The binder covers a largely acidic surface of a CBM13-containing protein from Gemmataceae, where several loops surround a tryptophan on a strand. It is a 64-residue minibinder with two helices joined by a loop.

Target: MFRISLAAVTLIAMTLTARADDKYVTIALADGRVLAVADDSDDAGPTVVVVKAGDSKAQQWKVVEDGKLLKVVNRKSGKVLDVSENSTEEGGKIIIWEEKADDNDNQRWSWVGDGKAKQLKSKSSSLVLEADEKGAVVQKKADDKAKGQLWTVTEVK

Starting binder: QQQQEANRKRVAALKAELRQLQRLLQRAQQGPGVKPDTAKDKAKFIAYVQRQIAKVEAKLKQLQ

Structure prediction before any mutation:
């Protein structure tokens, strides 16, 4: 039987919240490709893709807590990761879009998994972000063997 | 009373969203649009933006 002291829990909570809110990150697959907005765009509507890692702000994100869920905000555009058209289907496109005032579950996400590389699950569809070999990003049913579903977050210096 | 304040905040947020969508529509109509830059794909994107505008306008109408 184990116990967690109040002091230890408080310290852990403080350090987690302080670290998460102020940093831009890359969101990368094991093969080194990174989540980015197509064509380096700062408009709403472009698809999200994976590309070779580089210095563009279109490849950099801020992961922002919204209650128990997350918003994923593109550094270049300030727009959010969005399941296009509120799709609940496999193959649904992932885009950036203006943050919505309500009906915004398709702009909310959670991490799933125990390792350093995790799946990113959509609140609206319960599907996870998956990249293919050609760099397209869509939502798919979770599959722990799918390397294109496993993302590592790394702070940008 | 609390309902009235919640409605004011929601109306303000919806108006901000509407302005952003209207700017997006204007840029999409003036430029090449989204990839792959065919006339058909541009028209589909414009139609989608117009539908989002209509949804926001309908929500505003119900709250005002």
């Amino acid at each position: 039987m184990f116990r967690i002291s109040l002091a230890a829990v408080t310290l852990i909570a403080m350090t987690l919240t302080a670290r998460a809110d102020d940093k831009y990150v890359t969101i990368a697959l094991a093969d080194g490709r990174v989540l980015a907005v197509a064509d380096d765009s700062d408009d709403a509507g472009p698809t999200v893709v994976v590309v070779k890692a580089g210095d563009s702000k279109a490849q950099q994100w801020k992961v922002v807590e919204d209650g128990k869920l997350l918003k994923v905000v593109n550094r270049k555009s300030g727009k959010v990761l969005d399941v296009s058209e509120n799709s609940t289907e496999e193959g649904g496109k992932i885009i950036i879009w203006e943050e919505k005032a309500d009906d915004n579950d398709n702009q909310r996400w959670s991490w799933v998994g125990d390792g350093k590389a995790k799946q990113l699950k959509s609140k609206s569809s319960s599907l996870v972000l998956e990249a293919d070999e050609k760099g397209a990003v869509v939502q798919k049913k979770a599959d722990d063997k799918a390397k294109g579903q496993l993302w590592t977050v790394t702070e940008v210096k | 009373q609390q309902q009235q304040e919640a409605n004011r905040k929601r109306v303000a947020a919806l108006k901000a969203e509407l302005r952003q969508l209207q700017r997006l529509l204007q840029r999409a109509q003036q430029g090449p649009g989204v990839k792959p830059d065919t006339a058909k794909d541009k028209a589909k994107f414009i139609a989608y933006v117009q539908r989002q505008i209509a949804k926001v306008e309908a929500k505003l109408k119900q709250l005002q």

The surface comprises target W97, the loop from E98 to D102, S84 and E85, and a loop carrying D39, S41, D43, A44, G45 and P46. All structures and binding outcomes here are computed, and none has been tested by experiment. Substitutions are always in the binder. Each mutant is made from, and compared with, the best design so far, called the template, which is initially the starting binder.

Q: How does V34K+F45I compare with the template?

A: Predicted binding is weaker. Binder F45, in the second helix, lies against target W97, while V34 in the loop has no lasting contact. The mutant cannot be placed reliably, so its contacts are unknown. Isoleucine may cover the tryptophan less well than a flat ring does, but the two effects cannot be separated.

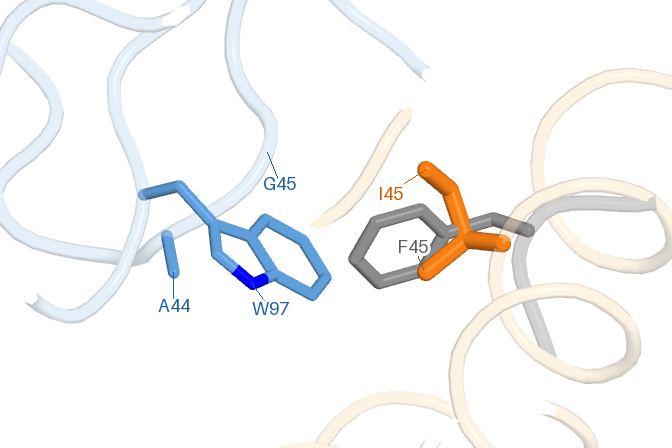
F45I on the template's pose near target A44, G45 and W97, with the old side chain gray, the new one orange and target residues blue. Throughout, dashed lines are the polar contacts of just the one model drawn; some don't hold up in repeat predictions, and the text doesn't count them.

Q: What does L24F+K59A do?

A: It is predicted to diminish binding, and its placement is uncertain. In the template, L24 of the first helix nestles against target A44 and W97, and K59 of the second forms salt bridges with target D102 and D103. Alanine cannot pair with those charges, and phenylalanine may crowd the leucine's site.

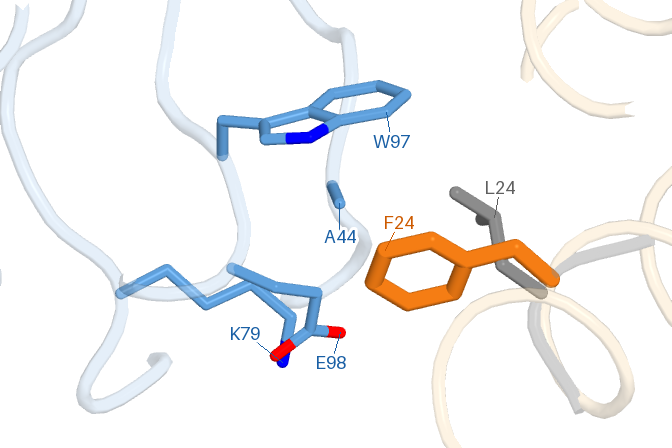
L24F on the template's pose, with target A44, K79, W97 and E98.

Q: What happens with L21I+F45A?

A: The pair is expected to hurt. Binder L21, in the first helix, only grazes target W97, whereas F45 rests on it. No dependable pose emerges, but alanine plausibly leaves a gap where the ring was, and the branched isoleucine suits a helix less well than leucine.

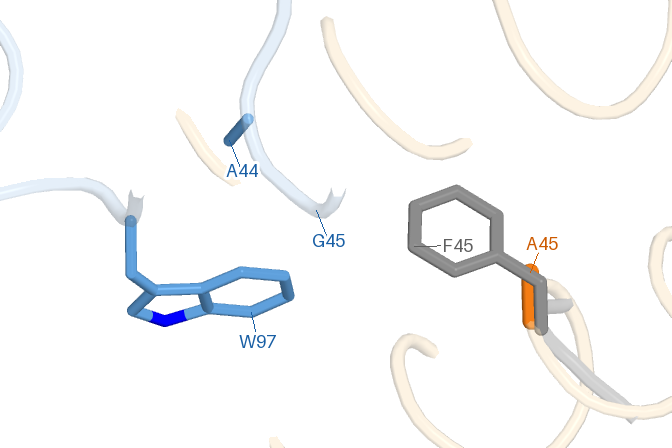
F45A on the template's pose, beside target A44, G45 and W97.

Q: What is the effect of K35G alone?

A: Predicted binding is weaker, with no clear placement. The template's loop residue K35 forms a salt bridge with target D39. Glycine removes a positive charge near an acidic loop and frees the backbone, either of which could explain the loss.

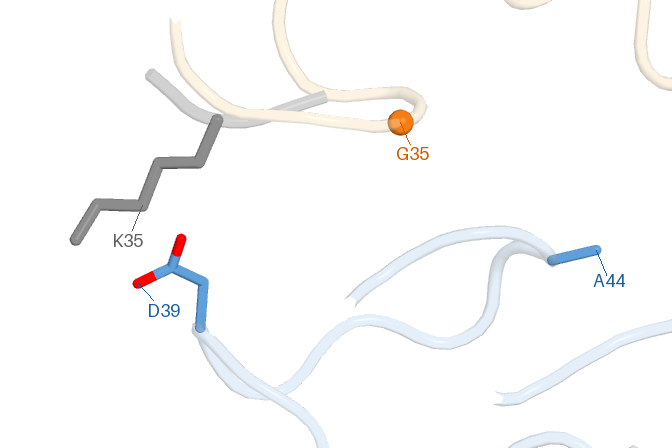
K35G on the template's pose, near target D39 and A44.

Q: How does E17D+F45Y fare?

A: This mutant is predicted to diminish binding, and its contacts are unresolved. Binder E17, in the first helix, lies along target K100 and hydrogen-bonds to the backbone of A101. Aspartate keeps the charge but may fall short of that backbone. Tyrosine adds a hydroxyl to the ring beside target W97, where there may be no partner for it.

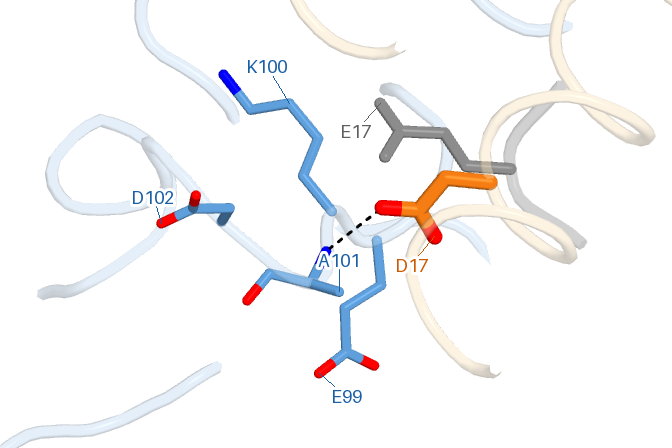
E17D with target E99, K100, A101 and D102.

Q: What follows from A13E+L24F?

A: The combination is expected to hurt, and it yields no trustworthy pose. Binder A13, in the first helix, just brushes target A101, so glutamate would bring negative charge toward an acidic loop. L24F has now appeared in two weaker mutants, which suggests a poor fit against target A44 and W97 without isolating it.

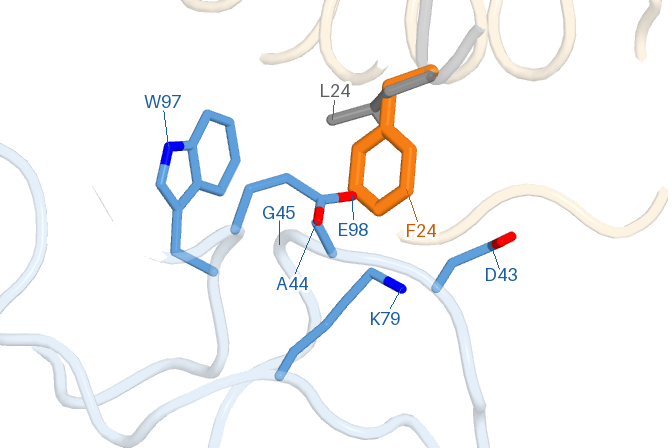
L24F on the template's pose, among target D43, A44, G45, K79, W97 and E98.

Q: What does L14M+L21M change?

A: Predicted binding is about the same, so the template stays. In the first helix, M14 sits against target A101 as leucine did, and M21 makes fuller contact with target W97. The binder shifts: its E17 hydrogen-bonds to W97 instead of the A101 backbone, its Q20 bonds to the E98 backbone, and its K55 pairs with D103. Meanwhile, binder K35 loses its salt bridge to D39 and Y48 leaves W97. The gains and losses seem to cancel.

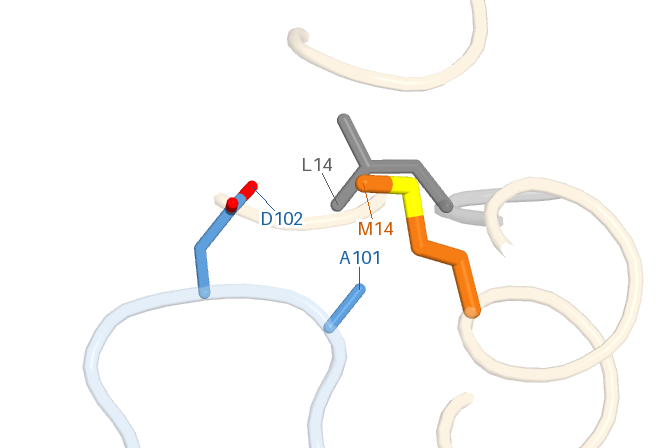
L14M next to target A101 and D102.

Q: What is the outcome of Y48F+V49L?

A: Predicted binding is weaker. In the template's second helix, Y48 lies against target E85 and W97, and V49 is at the edge of W97. The mutant keeps a bulky ring at 48 while enlarging its neighbor, which may crowd the tryptophan, though there is no reliable pose to confirm this.

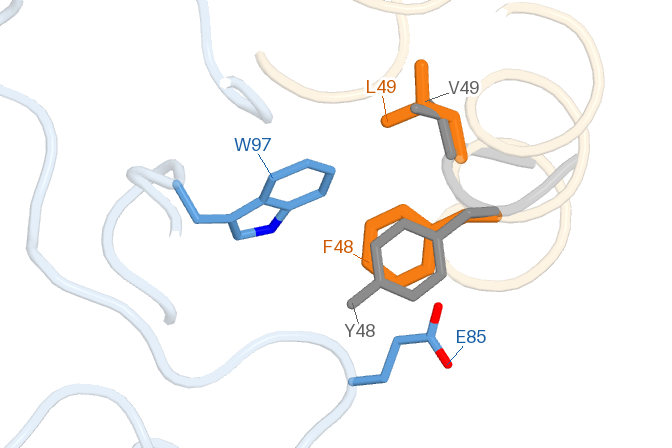
Y48F+V49L on the template's pose, with target E85 and W97.

Q: How does E17R+K35R perform?

A: It is predicted to diminish binding sharply, and no convincing placement is found. Arginine at 35 keeps the charge that pairs with target D39. At 17 it reverses the charge next to target K100 and could forfeit the hydrogen bond to the A101 backbone. That makes E17R the likelier cause, although it is not tested alone.

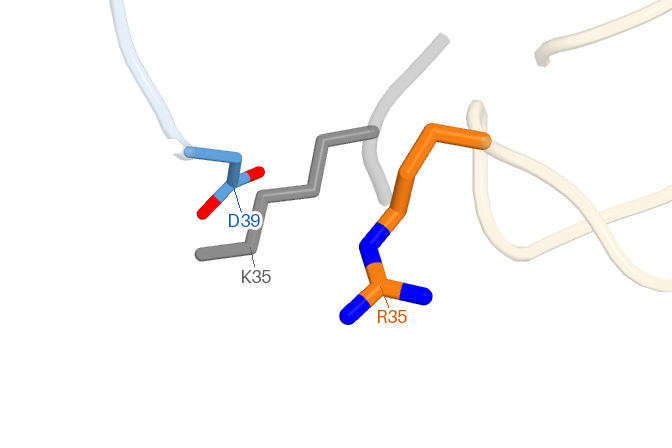
K35R on the template's pose, near target D39.

Q: What comes of L24S+K35G?

A: These substitutions are expected to hurt, and the binding position is left uncertain. Serine offers little nonpolar surface to replace the leucine against target A44 and W97, and glycine gives up the salt bridge to target D39. K35G is unfavorable by itself, so the serine's share is unclear.

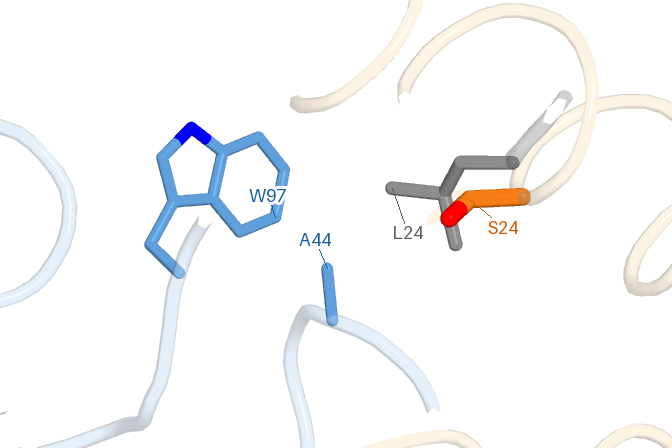
L24S beside target A44 and W97.

Q: What does Y48M do on its own?

A: It is predicted to boost binding, and this mutant becomes the template. Methionine keeps the tyrosine's contacts with target E85 and W97, and binder R51, a helical turn away, gains a salt bridge with E85. A slimmer, flexible side chain may still cover the tryptophan while letting the arginine reach the glutamate. Evidently neither a ring nor a hydroxyl is required here.

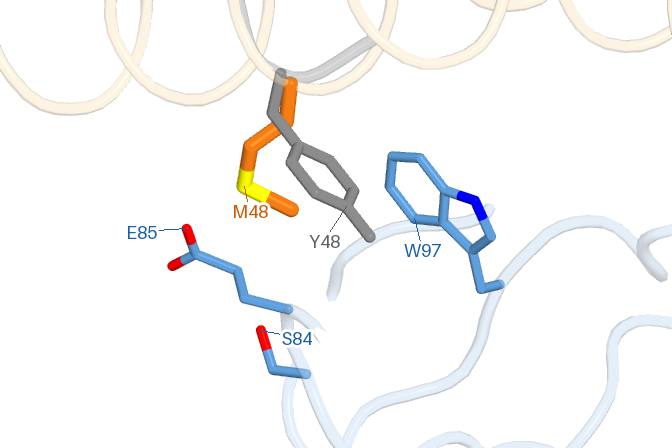
Y48M with target S84, E85 and W97, the earlier binder overlaid on the new pose.

Q: How does P32L+V49M compare with this template?

A: Predicted binding is much weaker, with no dependable pose. Binder P32 is in the loop and has no persistent target contact, while V49 now rests on target W97. The longer methionine may not fit there, though losing the proline could also alter the loop.

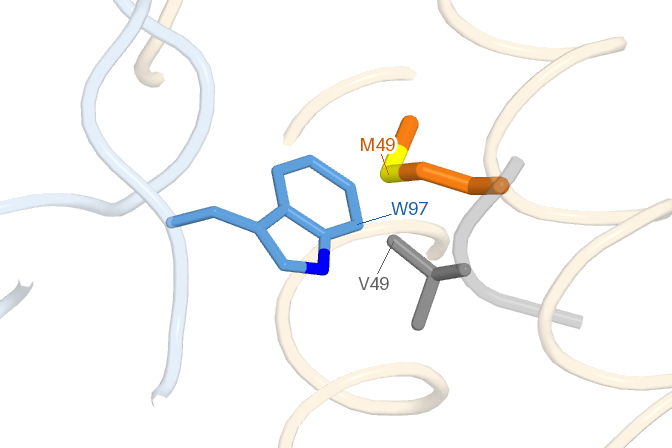
V49M beside target W97.

Q: What is the result of K35G+P36F?

A: The pair is expected to hurt. In this template, binder K35 lies against target D39, and glycine loses that contact. Loop position 36 has no regular target contact as either proline or phenylalanine, so nothing visible offsets the loss.

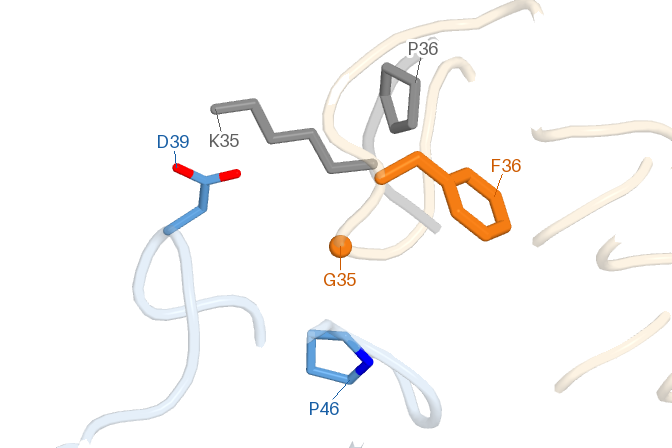
K35G+P36F with target D39 and P46.

Q: What about K15Q+K35G?

A: Predicted binding is weaker. Position 15, in the first helix, stays off the target with either side chain. G35 gives up target D39 and only skims A44, G45 and P46, while binder P36 settles onto G45 and P46. These new contacts apparently fail to make up for the lost lysines.

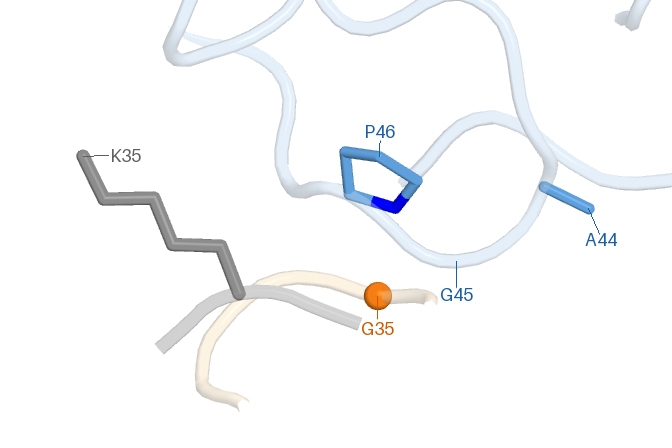
K35G near target A44, G45 and P46, the earlier binder overlaid on the new pose.

Q: How does Q20R+V34K fare?

A: Predicted binding is stronger, and both substitutions join Y48M in the template. Binder Q20, in the first helix, simply lies against target E98. Arginine keeps that contact and adds a salt bridge to E98 and a hydrogen bond to the E99 backbone, as suits a long, positive side chain facing an acidic loop. Like the valine, K34 makes no lasting contact. The contacts point to R20, but the lysine's charge may also contribute.

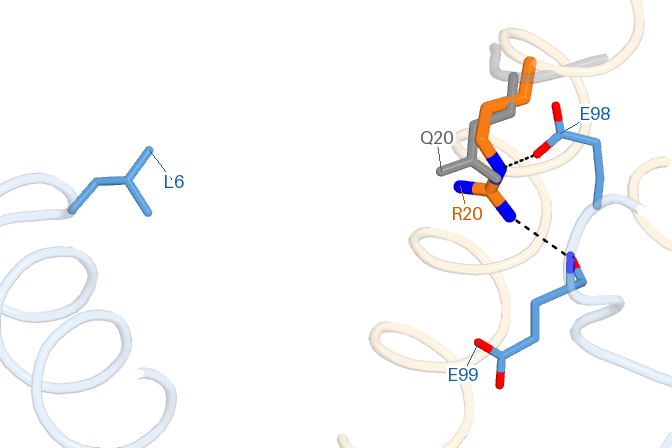
Q20R with target E98 and E99.

Q: What happens with L24E+M48Q?

A: This mutant is predicted to diminish binding greatly and cannot be placed with confidence. Binder L24 meets target A44 and W97, and M48 meets target E85 and W97. Both become polar, which probably spoils the nonpolar cover on the tryptophan. Glutamate at 24 may also be repelled by target D43 and E98.

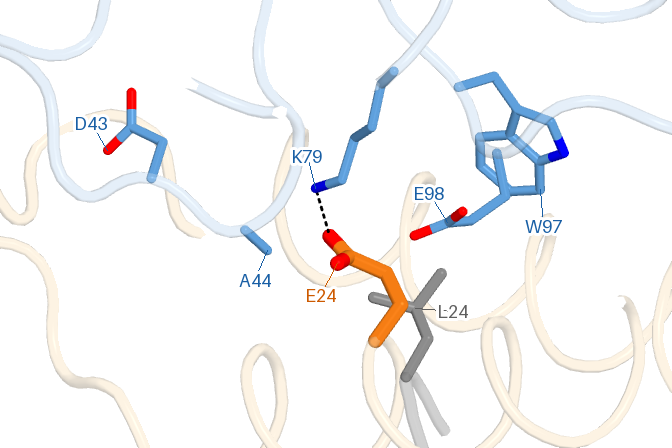
L24E among target D43, A44, K79, W97 and E98.

Q: What does P32L+P36F do?

A: The pair is expected to help, and it is carried into the template. Neither loop proline has a stable target contact. L32 now grazes target D43, and F36 still makes no steady contact. The other gains lie nearby: binder L24 and R27 pack against target D43, and K34 against target G45. Removing the prolines may let the loop settle differently. Each substitution appeared earlier in a weaker mutant, so a paired result need not hold for each member.

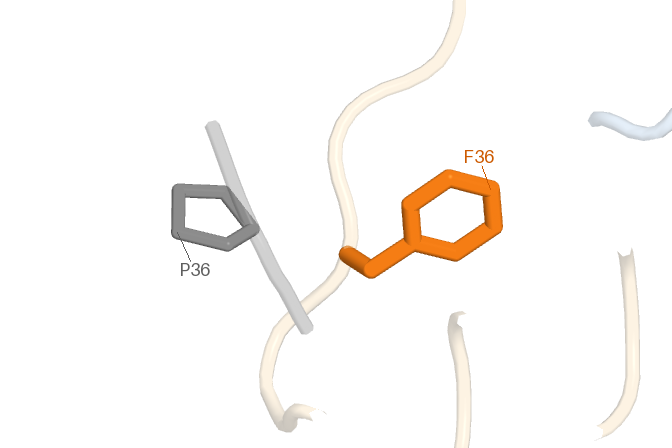
P36F, with no target residue near enough to be drawn.

Q: What is the effect of R8Q+V49M?

A: Predicted binding is much weaker, and the mutant finds no reliable placement. Binder R8, in the first helix, has no lasting target contact, whereas V49 sits against target W97. V49M has now accompanied two large losses with different partners, which suggests that methionine is too long for this spot. It is not tested alone, however, and R8Q also removes a positive charge from a binder facing an acidic surface.

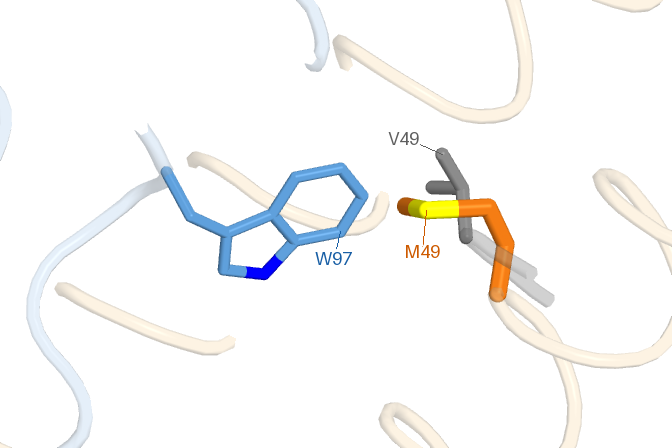
V49M next to target W97.

Q: How does L24S+K35G compare with the current template?

A: It is expected to hurt here as well, and the template stands. S24 hydrogen-bonds to target E98 but gives up the leucine's packing on D43, A44 and W97. K35 has only a slight contact with target D39, and G35 brushes that residue and several others nearby. Binder K34 moves from target G45 and P46 to lie against S41 and hydrogen-bond with D39 and D43, while binder R27 loses its packing on D43. The new polar contacts seem a poor exchange for the lost packing.

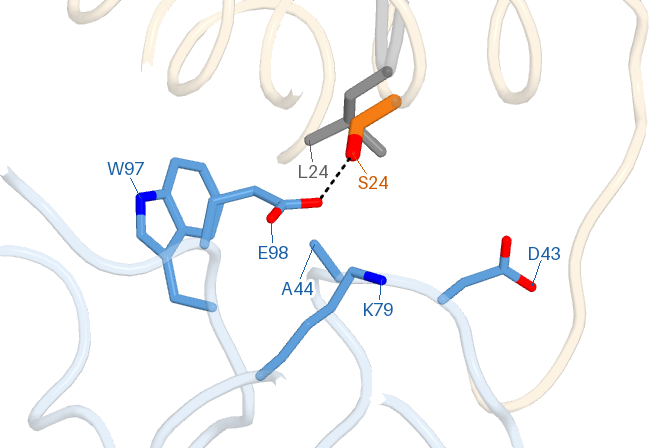
L24S among target D43, A44, K79, W97 and E98.

The best design overall carries Q20R+P32L+V34K+P36F+Y48M. Its predicted binding is far stronger than that of the starting binder, and its interface is modelled with confidence.

Final binder: QQQQEANRKRVAALKAELRRLQRLLQRAQQGLGKKFDTAKDKAKFIAMVQRQIAKVEAKLKQLQ

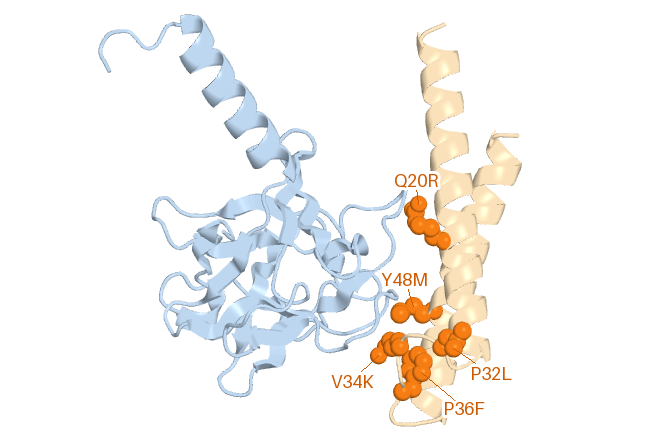
The whole final complex, with the target pale blue, the binder pale orange and the side chains that differ from the start as orange spheres.

The predictions favor a close-fitting nonpolar cover over target W97, supplied by binder L21, L24, F45, M48 and V49. Methionine does better than tyrosine at 48 and appears tolerated at 21. Leucine at 24, phenylalanine at 45 and valine at 49 look worth keeping, since every mutant that replaces one is predicted to be weaker, although each also carries a second substitution.

Around this core, the predictions favor long, positive side chains facing the target's acidic residues. Binder R10 pairs with target D102, R20 with E98, R27 with D43 and R51 with E85, while K59 lies against D102. Position 17 is the exception, where glutamate lies along target K100 and reaches the A101 backbone, with binder L14 also resting on A101. In the binder's loop, the favored combination is lysine at 34, against target G45 and P46, lysine at 35 near target D39, and leucine and phenylalanine together in place of the prolines at 32 and 36.

The predictions argue against glycine at 35, polar or bulkier side chains at 24, smaller ones or tyrosine at 45, larger ones at 49, and a shortened or charge-reversed residue at 17. Of these, only the glycine is shown to be unfavorable on its own, and the rest are inferred from paired substitutions.